A tryptophan set in a loop is the landmark of this site on a bacterial plasmid stabilization system protein. A tyrosine, two phenylalanines and several glutamates share the surface, making it both aromatic and acidic. The binder is a nanobody.

Target sequence: MKWRIGYSKEADKFIQKHNIRIEVREEMKKFLIKMKGENVNIDLRKLSGEWKGYYRLRKGKLRIIFEVSKSERFLFVEKIDFRGDVYK

Starting nanobody: EVQLVESGGGLVQPGGSLRLSCAASGRPIRRLTVAWFRQAPGQEREFVAGINRVDDSTLYADSVRGRFTNSRDNSKNTLYLQMNSLRAEDTAVYYCAAVTKLLGIDLSDPSSYAYWGQGTLVTVSS

Predicted starting complex, target first:
């Protein structure tokens, strides 16, 4: 069964505004490769506190906050921003 | 795990307003699809309003559309139901419900939800 990627309204607006759909999709694919146990270079961190259950992936100035449901084979991108912004 | 506690119920005159709160714990409310249901004596549980966490869409029962507003405050981990223009037929115990899965959720179906509060009584009486 193939994995699906979904986007929150906020994330989708950010993607449209900055025309970065391809870039975001490529980073999500790298996460899936890493989840398979293959060696891939991604800047990935599990979040805590208010964001418990989410991951943060960085690429250049781009930050992607997302959630993984393995049982549903679904990646849900909650928020995207550029480095230097304070998490909200 | 996930716990839900409703509050804000009470006695109100027809045409009045009331705001219900549902405090969530054990999981951030942004990671929950949430809904309000209500049940009058002798009746089945009726869908009132729901928010799908994935697409942030809100669905209202026809009987409450335009009068009730469902919203979330992620910083307080709380779901709200603002009820305006209340009517006698709105009298019921109101329940908050939640589910953790992301896909395939029928918002209006009580069986979609794994977690329920104890309920808060709303009485609309002249």
């Amino acid at each position: 069964m193939k994995w699906r990627i979904g986007y929150s309204k906020e994330a989708d607006k950010f993607i449209q505004k900055h025309n970065i759909r391809i870039e975001v999709r490529e980073e999500m694919k790298k996460f899936l490769i890493k989840m398979k146990g293959e060696n891939v270079n991604i800047d990935l961190r599990k979040l805590s506190g208010e964001w418990k259950g989410y991951y943060r992936l960085r690429k250049g100035k781009l930050r992607i906050i997302f959630e993984v449901s393995k049982s549903e084979r679904f990646l849900f991108v909650e928020k995207i921003d550029f480095r230097g912004d304070v998490y909200k | 795990e996930v716990q839900l506690v409703e509050s804000g119920g009470g006695l109100v005159q027809p045409g009045g307003s009331l705001r219900l709160s549902c405090a969530a714990s054990g999981r951030p409310i942004r990671r929950l699809t949430v809904a309000w249901f209500r049940q009058a004596p002798g009746q089945e549980r009726e869908f009132v309003a729901g928010i799908n966490r994935v697409d942030d869409s809100t669905l209202y029962a026809d009987s409450v559309r335009g009068r009730f507003t469902n919203s979330r405050d992620n910083s307080k981990n709380t779901l709200y139901l603002q009820m305006n223009s209340l009517r006698a037929e709105d009298t019921a115990v109101y329940y908050c419900a939640a589910v953790t899965k992301l896909l395939g959720i029928d918002l209006s179906d009580p069986s979609s939800y794994a977690y329920w509060g104890q309920g808060t009584l709303v009485t609309v009486s002249s």

Residues are numbered sequentially along each chain, without an antibody scheme. The nanobody's CDR1 meets the target loop around W51, CDR2 reaches the target's F76 and E78, and CDR3 lies against its E72 and F74. All structures and outcomes here are computed by a model, and none is measured.

Nanobody L103, in CDR3, rests against target E72 and F74 and makes a backbone hydrogen bond to E72. What does L103P do?

Prediction: Computed binding goes down sharply, and the candidate cannot be placed on the target with confidence. Proline lacks an amide hydrogen and restricts the backbone, so it may disrupt both the hydrogen bond and the loop's shape.

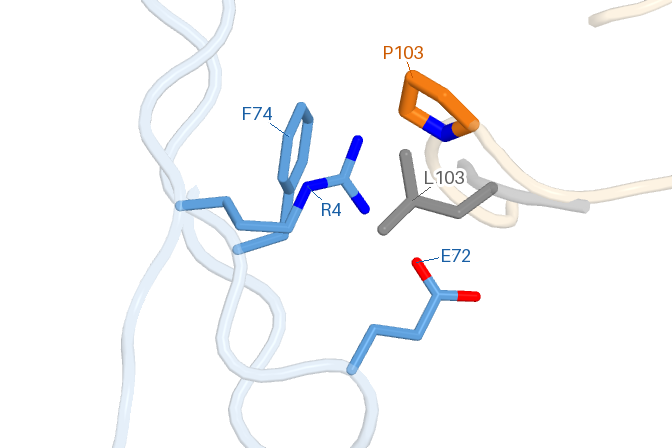
L103P, with the old side chain in gray, the new one in orange, and target R4, E72 and F74 in blue. Dashes in these pictures mark polar contacts in a single prediction; the text follows the consensus of the predictions, so the two can differ.

In CDR1, R30 forms a salt bridge with target E50 and lies against target W51 and Y54. How does R30Y fare?

Prediction: The change is predicted to be very harmful, and no reliable pose emerges. Tyrosine could in principle pack with aromatic neighbors, but it cannot supply the positive charge that E50 probably favors.

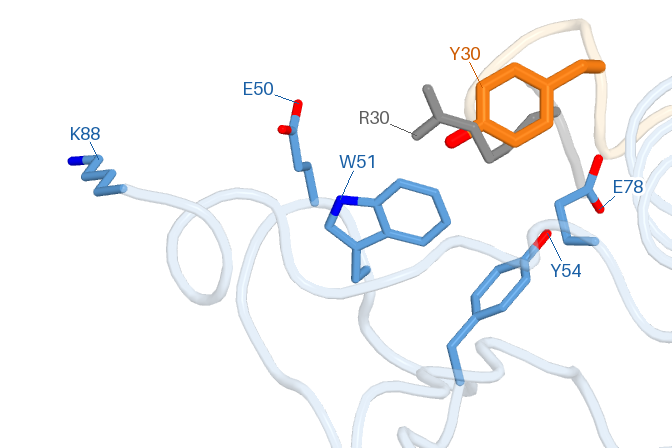
R30Y beside target E50, W51, Y54 and E78.

The nanobody's R31 touches target G53, Y54 and E67, pairing its charge with the last. What follows from R31H?

Prediction: Predicted binding is greatly reduced, with the docking left uncertain. Histidine is shorter and mostly neutral, so it probably cannot maintain the salt bridge.

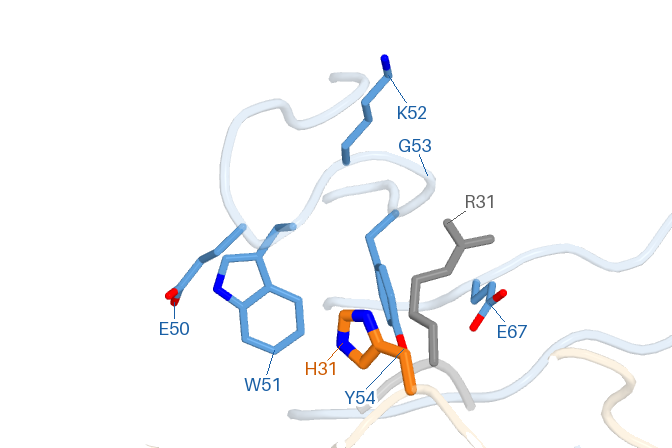
R31H with target E67 and the target loop from E50 to Y54.

R53 in CDR2 has salt bridges to target E67 and E78, a hydrogen bond to target Y54 and contact with target F76. What happens with R53K?

Prediction: Computed binding goes up, and this candidate becomes the best design so far. Lysine keeps all of those interactions, while nanobody R27 loses a salt bridge to E67. The compact charged tip of lysine may fit between the glutamates better than arginine's broad one, though the contacts alone do not explain the gain.

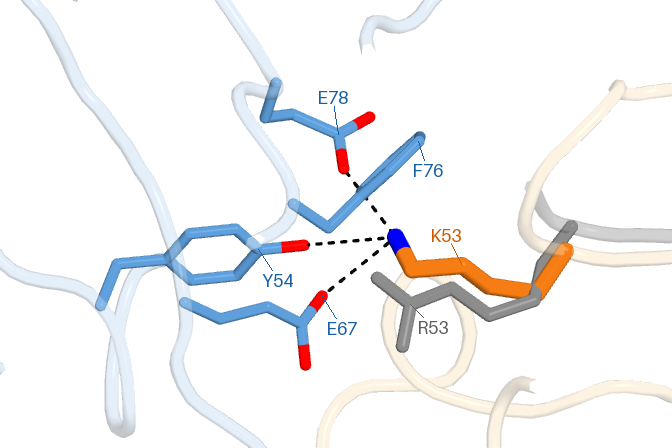
R53K among target Y54, E67, F76 and E78.

With K53 carried forward, nanobody R31 still lies against target G53 and Y54 and pairs with E67. What is the effect of R31N?

Prediction: Predicted binding is much reduced. Asparagine makes a hydrogen bond to E67, but the salt bridge and the packing on the loop are gone. A short, neutral group seems a poor substitute for arginine's reach and charge.

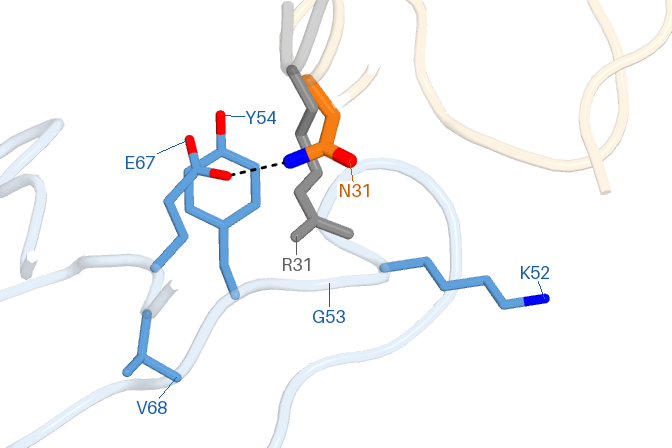
R31N near target K52, G53, Y54 and E67.

What if R31F puts an aromatic ring where that arginine meets target G53, Y54 and E67?

Prediction: Computed binding goes far down, and the complex has no dependable arrangement. Phenylalanine offers packing surface but nothing for a carboxylate, which suggests that bulk alone is insufficient here.

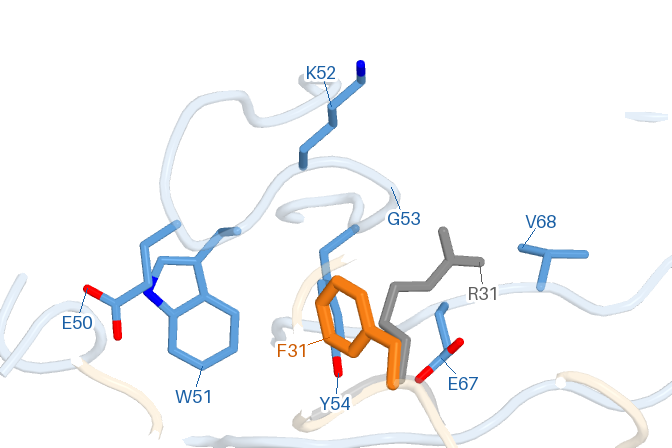
R31F overlaid on the earlier design's pose, with target residues including G53, Y54 and E67.

D55 in CDR2 only grazes target K9. How does the nanobody respond to D55S?

Prediction: The change is predicted to be helpful, and S55 joins K53 in the best design so far. Serine also just brushes K9, and nanobody R30 loses a hydrogen bond to the backbone of target E50, so the contacts offer no clear explanation. One possibility is that shedding a negative charge eases repulsion from an acidic site.

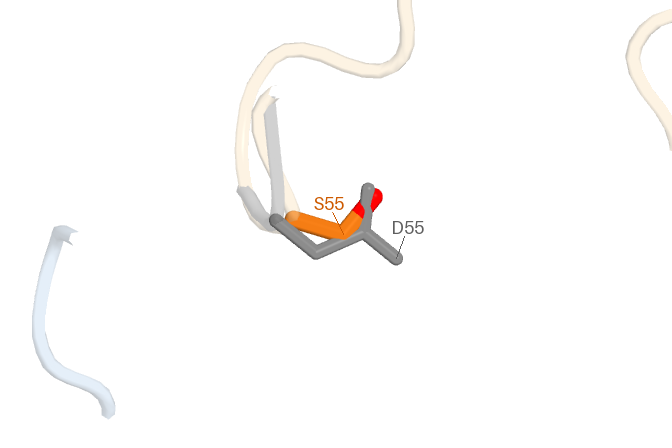
D55S, with no target residue close enough to be drawn.

In CDR3, L102 sits against target F74 and makes a backbone hydrogen bond to target E72. Where does L102F lead?

Prediction: Predicted binding is severely reduced, and the nanobody's placement becomes doubtful. Both side chains are hydrophobic, so the likely problem is the size or shape of the rigid ring.

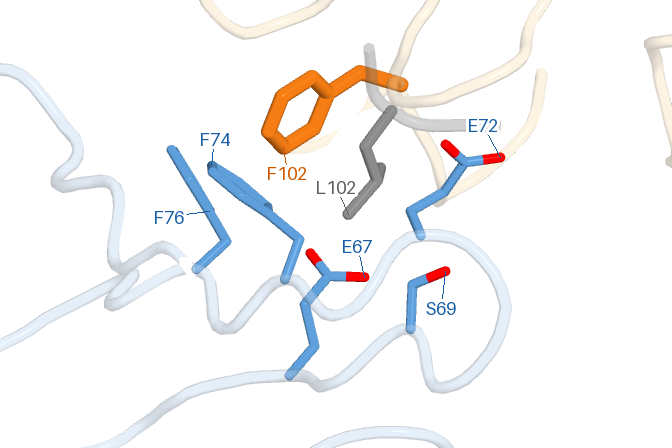
L102F alongside target S69, E72, F74 and F76.

Nanobody K53 engages target Y54, E67, F76 and E78. What does K53R, a return to the starting residue, do now that S55 is present?

Prediction: The reversal is predicted to be very harmful. Arginine makes the same contacts as lysine, while nanobody R27 regains its salt bridge to E67 and nanobody P28 loses its packing against target K52. Arginine may subtly alter how CDR1 sits, and the extra salt bridge evidently does not ensure a better prediction.

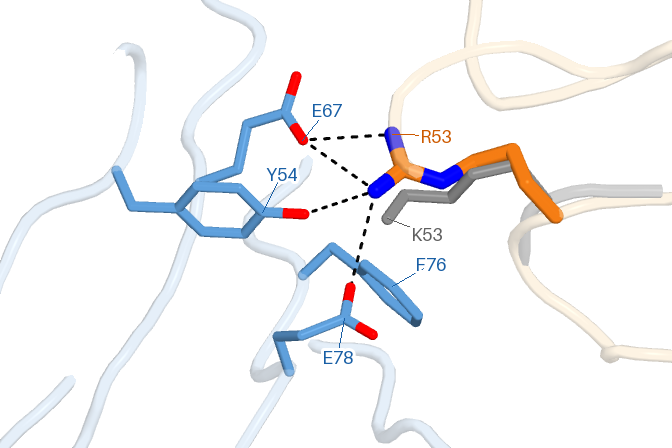
K53R with target Y54, E67, F76 and E78.

L103I swaps the CDR3 leucine that touches target E72 and F74 for its isomer. What is the result?

Prediction: Computed binding goes down. Isoleucine retains the backbone hydrogen bond and both packing partners, so no lost contact accounts for the drop. Branching closer to the backbone may make the fit less comfortable.

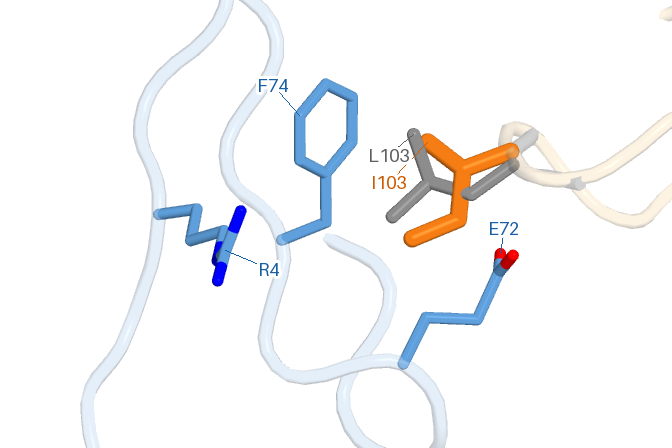
L103I next to target R4, E72 and F74.

R30S places a small polar residue where the nanobody's arginine spans target E50, W51 and Y54. How does this candidate compare?

Prediction: Predicted binding is far lower than for the best design so far, and no pose is convincing. Serine is uncharged and probably too short to cover the two rings, so it would give up both of arginine's roles.

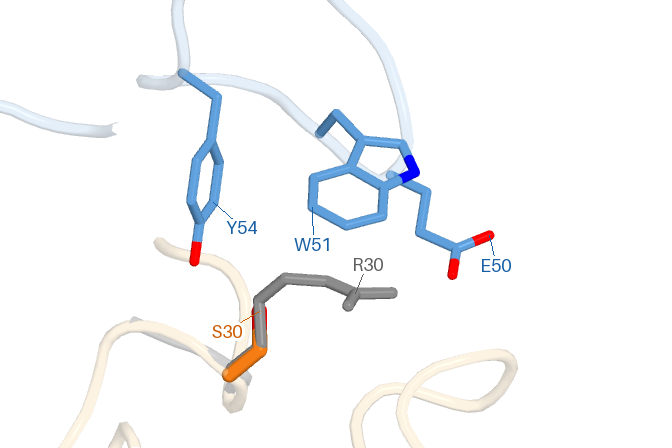
R30S superimposed on the earlier design's pose, beside target E50, W51 and Y54.

What about R30G, which removes the side chain facing target E50, W51 and Y54 altogether?

Prediction: Computed binding goes down steeply. The nanobody shifts, and glycine makes only glancing contact with target E78. Nanobody R31 now leans on target W51 and E78, giving up target G53 and the E67 salt bridge, while nanobody P28 leaves target K52. This suggests that R30 helps hold the rest of CDR1 in register.

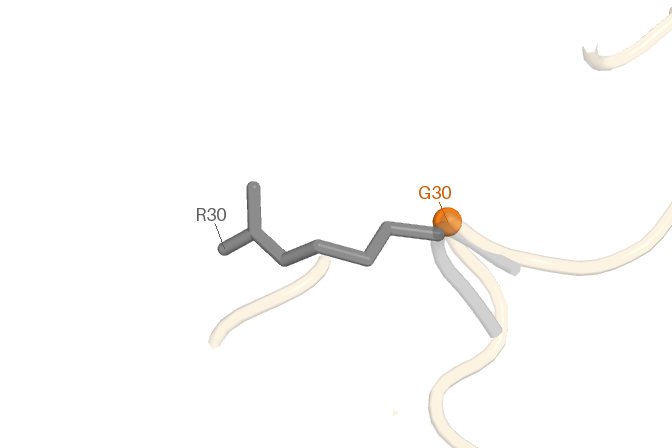
R30G with the earlier nanobody overlaid on the candidate's pose and no target residue near enough to draw.

K101 in CDR3 has only marginal contact with target E72. What comes of K101Y?

Prediction: This change is predicted to be highly harmful, leaving no trustworthy model of the complex. So faint a contact does not explain so large a loss. Lysine may contribute longer-range attraction to the acidic surface, or tyrosine may disturb the conformation of CDR3.

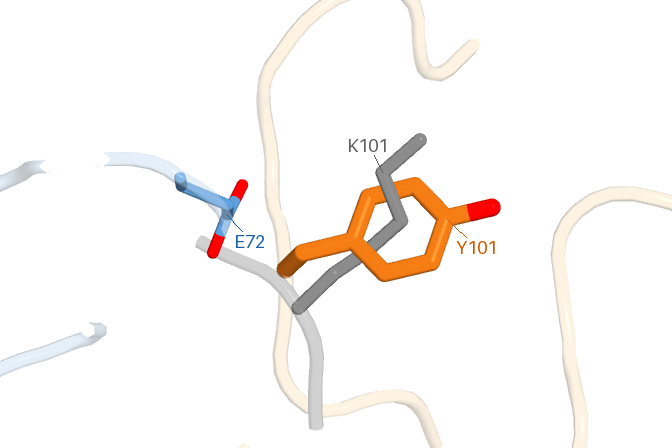
K101Y placed on the earlier design's pose, with target E72.

Nanobody L103 meets target E72 through a backbone hydrogen bond and packs against both E72 and F74. What does L103N bring?

Prediction: Predicted binding is strongly reduced. Asparagine preserves the hydrogen bond but loses the packing against both residues. Since it is polar and not much smaller than leucine, the result points to a need for nonpolar surface here.

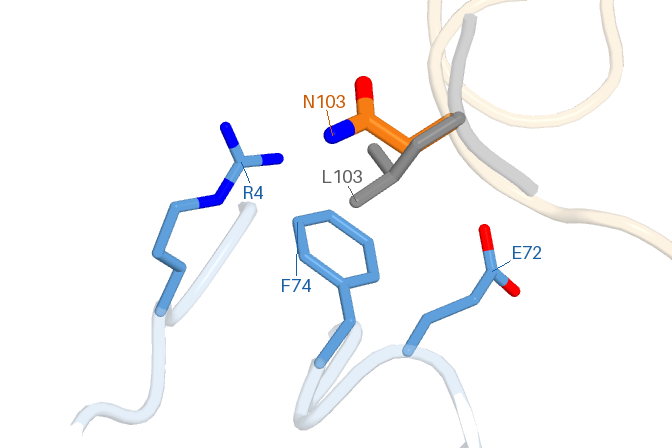
L103N facing target R4, E72 and F74.

R30H offers an imidazole ring to target E50, W51 and Y54, the partners of the nanobody's arginine. Which way does it go?

Prediction: Computed binding goes down by a wide margin. The pose moves, and histidine only skims target W51, Y54 and E78, with no salt bridge to E50. Nanobody P28 and R31 lose their packing against target K52 and G53, respectively. Like the other replacements here, histidine lacks the combination of length and positive charge that this position appears to need.

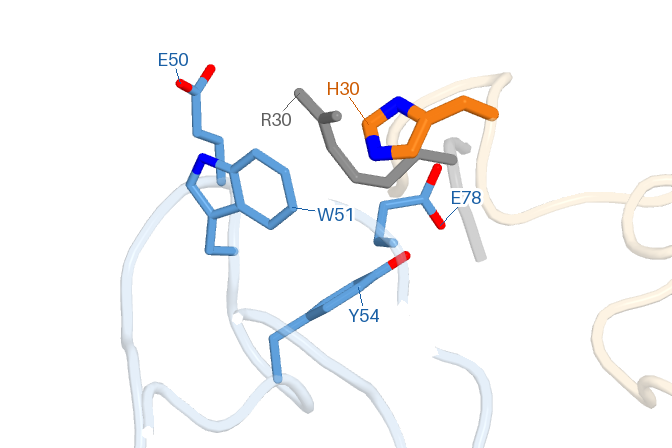
R30H amid target E50, W51, Y54 and E78.

Nanobody K53 bridges target E67 and E78 while touching target Y54 and F76. What happens when K53E reverses its charge?

Prediction: Predicted binding is drastically reduced, and the candidate finds no well-defined position. A carboxylate between two target glutamates would be expected to turn attraction into repulsion.

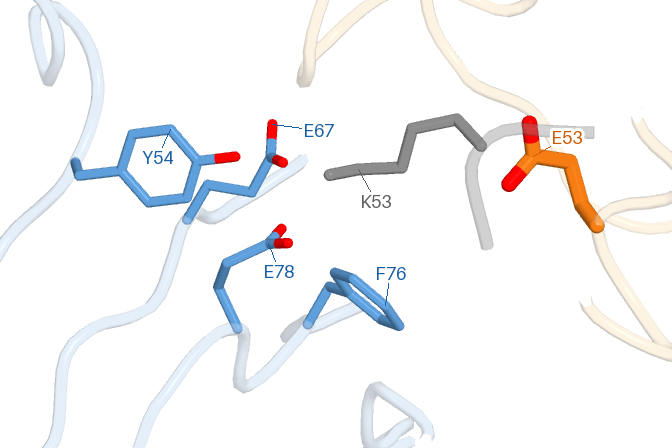
K53E overlaid on the earlier design's pose, among target Y54, E67, F76 and E78.

L102E puts an acid in place of the CDR3 leucine that contacts target F74 and has a backbone hydrogen bond to target E72. How does it turn out?

Prediction: The change is predicted to be very harmful, and the binding geometry is unresolved. Glutamate is probably a poor partner for the F74 ring and may also be repelled by E72.

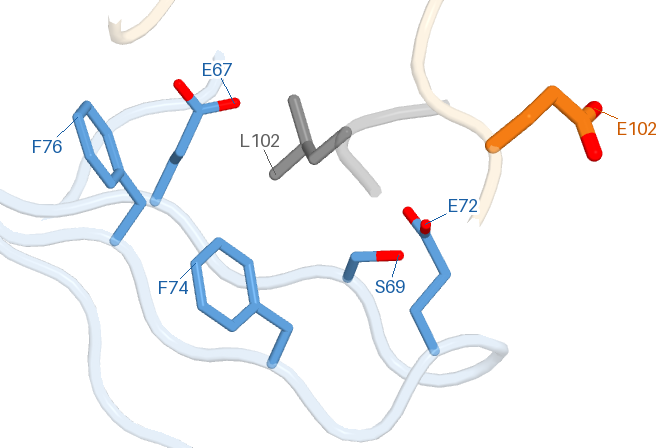
L102E set on the earlier design's pose, near target E67, E72, F74 and F76.

In the best design so far, V54 of CDR2 nestles against target F74 and F76. What does V54A do?

Prediction: Computed binding goes down heavily, with no secure placement on the target. Alanine lacks valine's two methyl branches and likely leaves a gap against the phenylalanine rings.

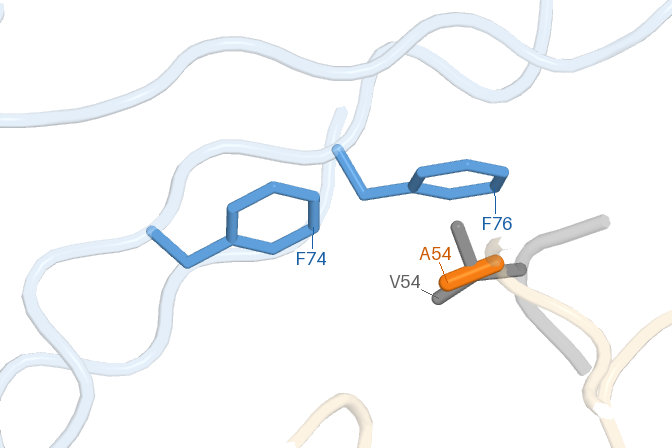
V54A beside target F74 and F76.

The best design overall carries R53K+D55S. Its predicted binding is greatly improved over the start, and its interface is modelled with confidence.

Final nanobody: EVQLVESGGGLVQPGGSLRLSCAASGRPIRRLTVAWFRQAPGQEREFVAGINKVSDSTLYADSVRGRFTNSRDNSKNTLYLQMNSLRAEDTAVYYCAAVTKLLGIDLSDPSSYAYWGQGTLVTVSS

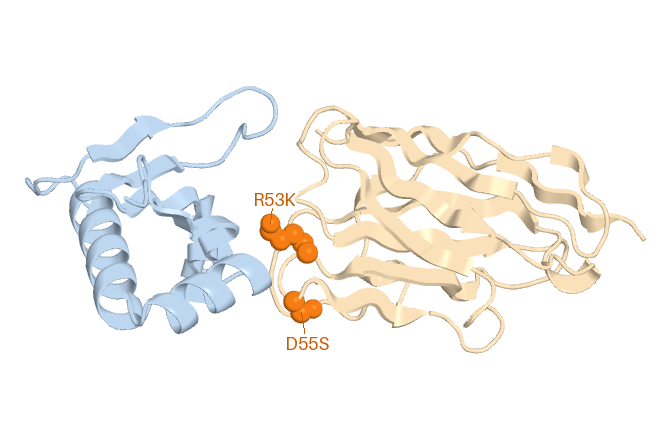
The final complex, with the target in pale blue, the nanobody in pale orange and the side chains changed by R53K+D55S as orange spheres.

Against this target, the predictions favor positive side chains that pair with glutamates while lying along aromatic rings. In CDR1, that means arginine at 30 for target E50, W51 and Y54, and arginine at 31 for target G53, Y54 and E67. In CDR2, lysine is preferred to arginine at 53, between target E67 and E78. At the nanobody's margins, serine is favored over aspartate at 55 and lysine over tyrosine at 101, both consistent with a preference for a more positive binder.

The target's F74 and F76 call for medium-sized aliphatic partners: valine at nanobody position 54 against both rings, and leucines at 102 and 103 against F74, with backbone hydrogen bonds to target E72. The changes to avoid in the nanobody, as far as the predictions go, are rings or short neutral residues at 30 and 31, acids at 53 and 102, a smaller side chain at 54, a bulky ring at 102, and proline or a polar residue at 103, where even isoleucine falls short of leucine.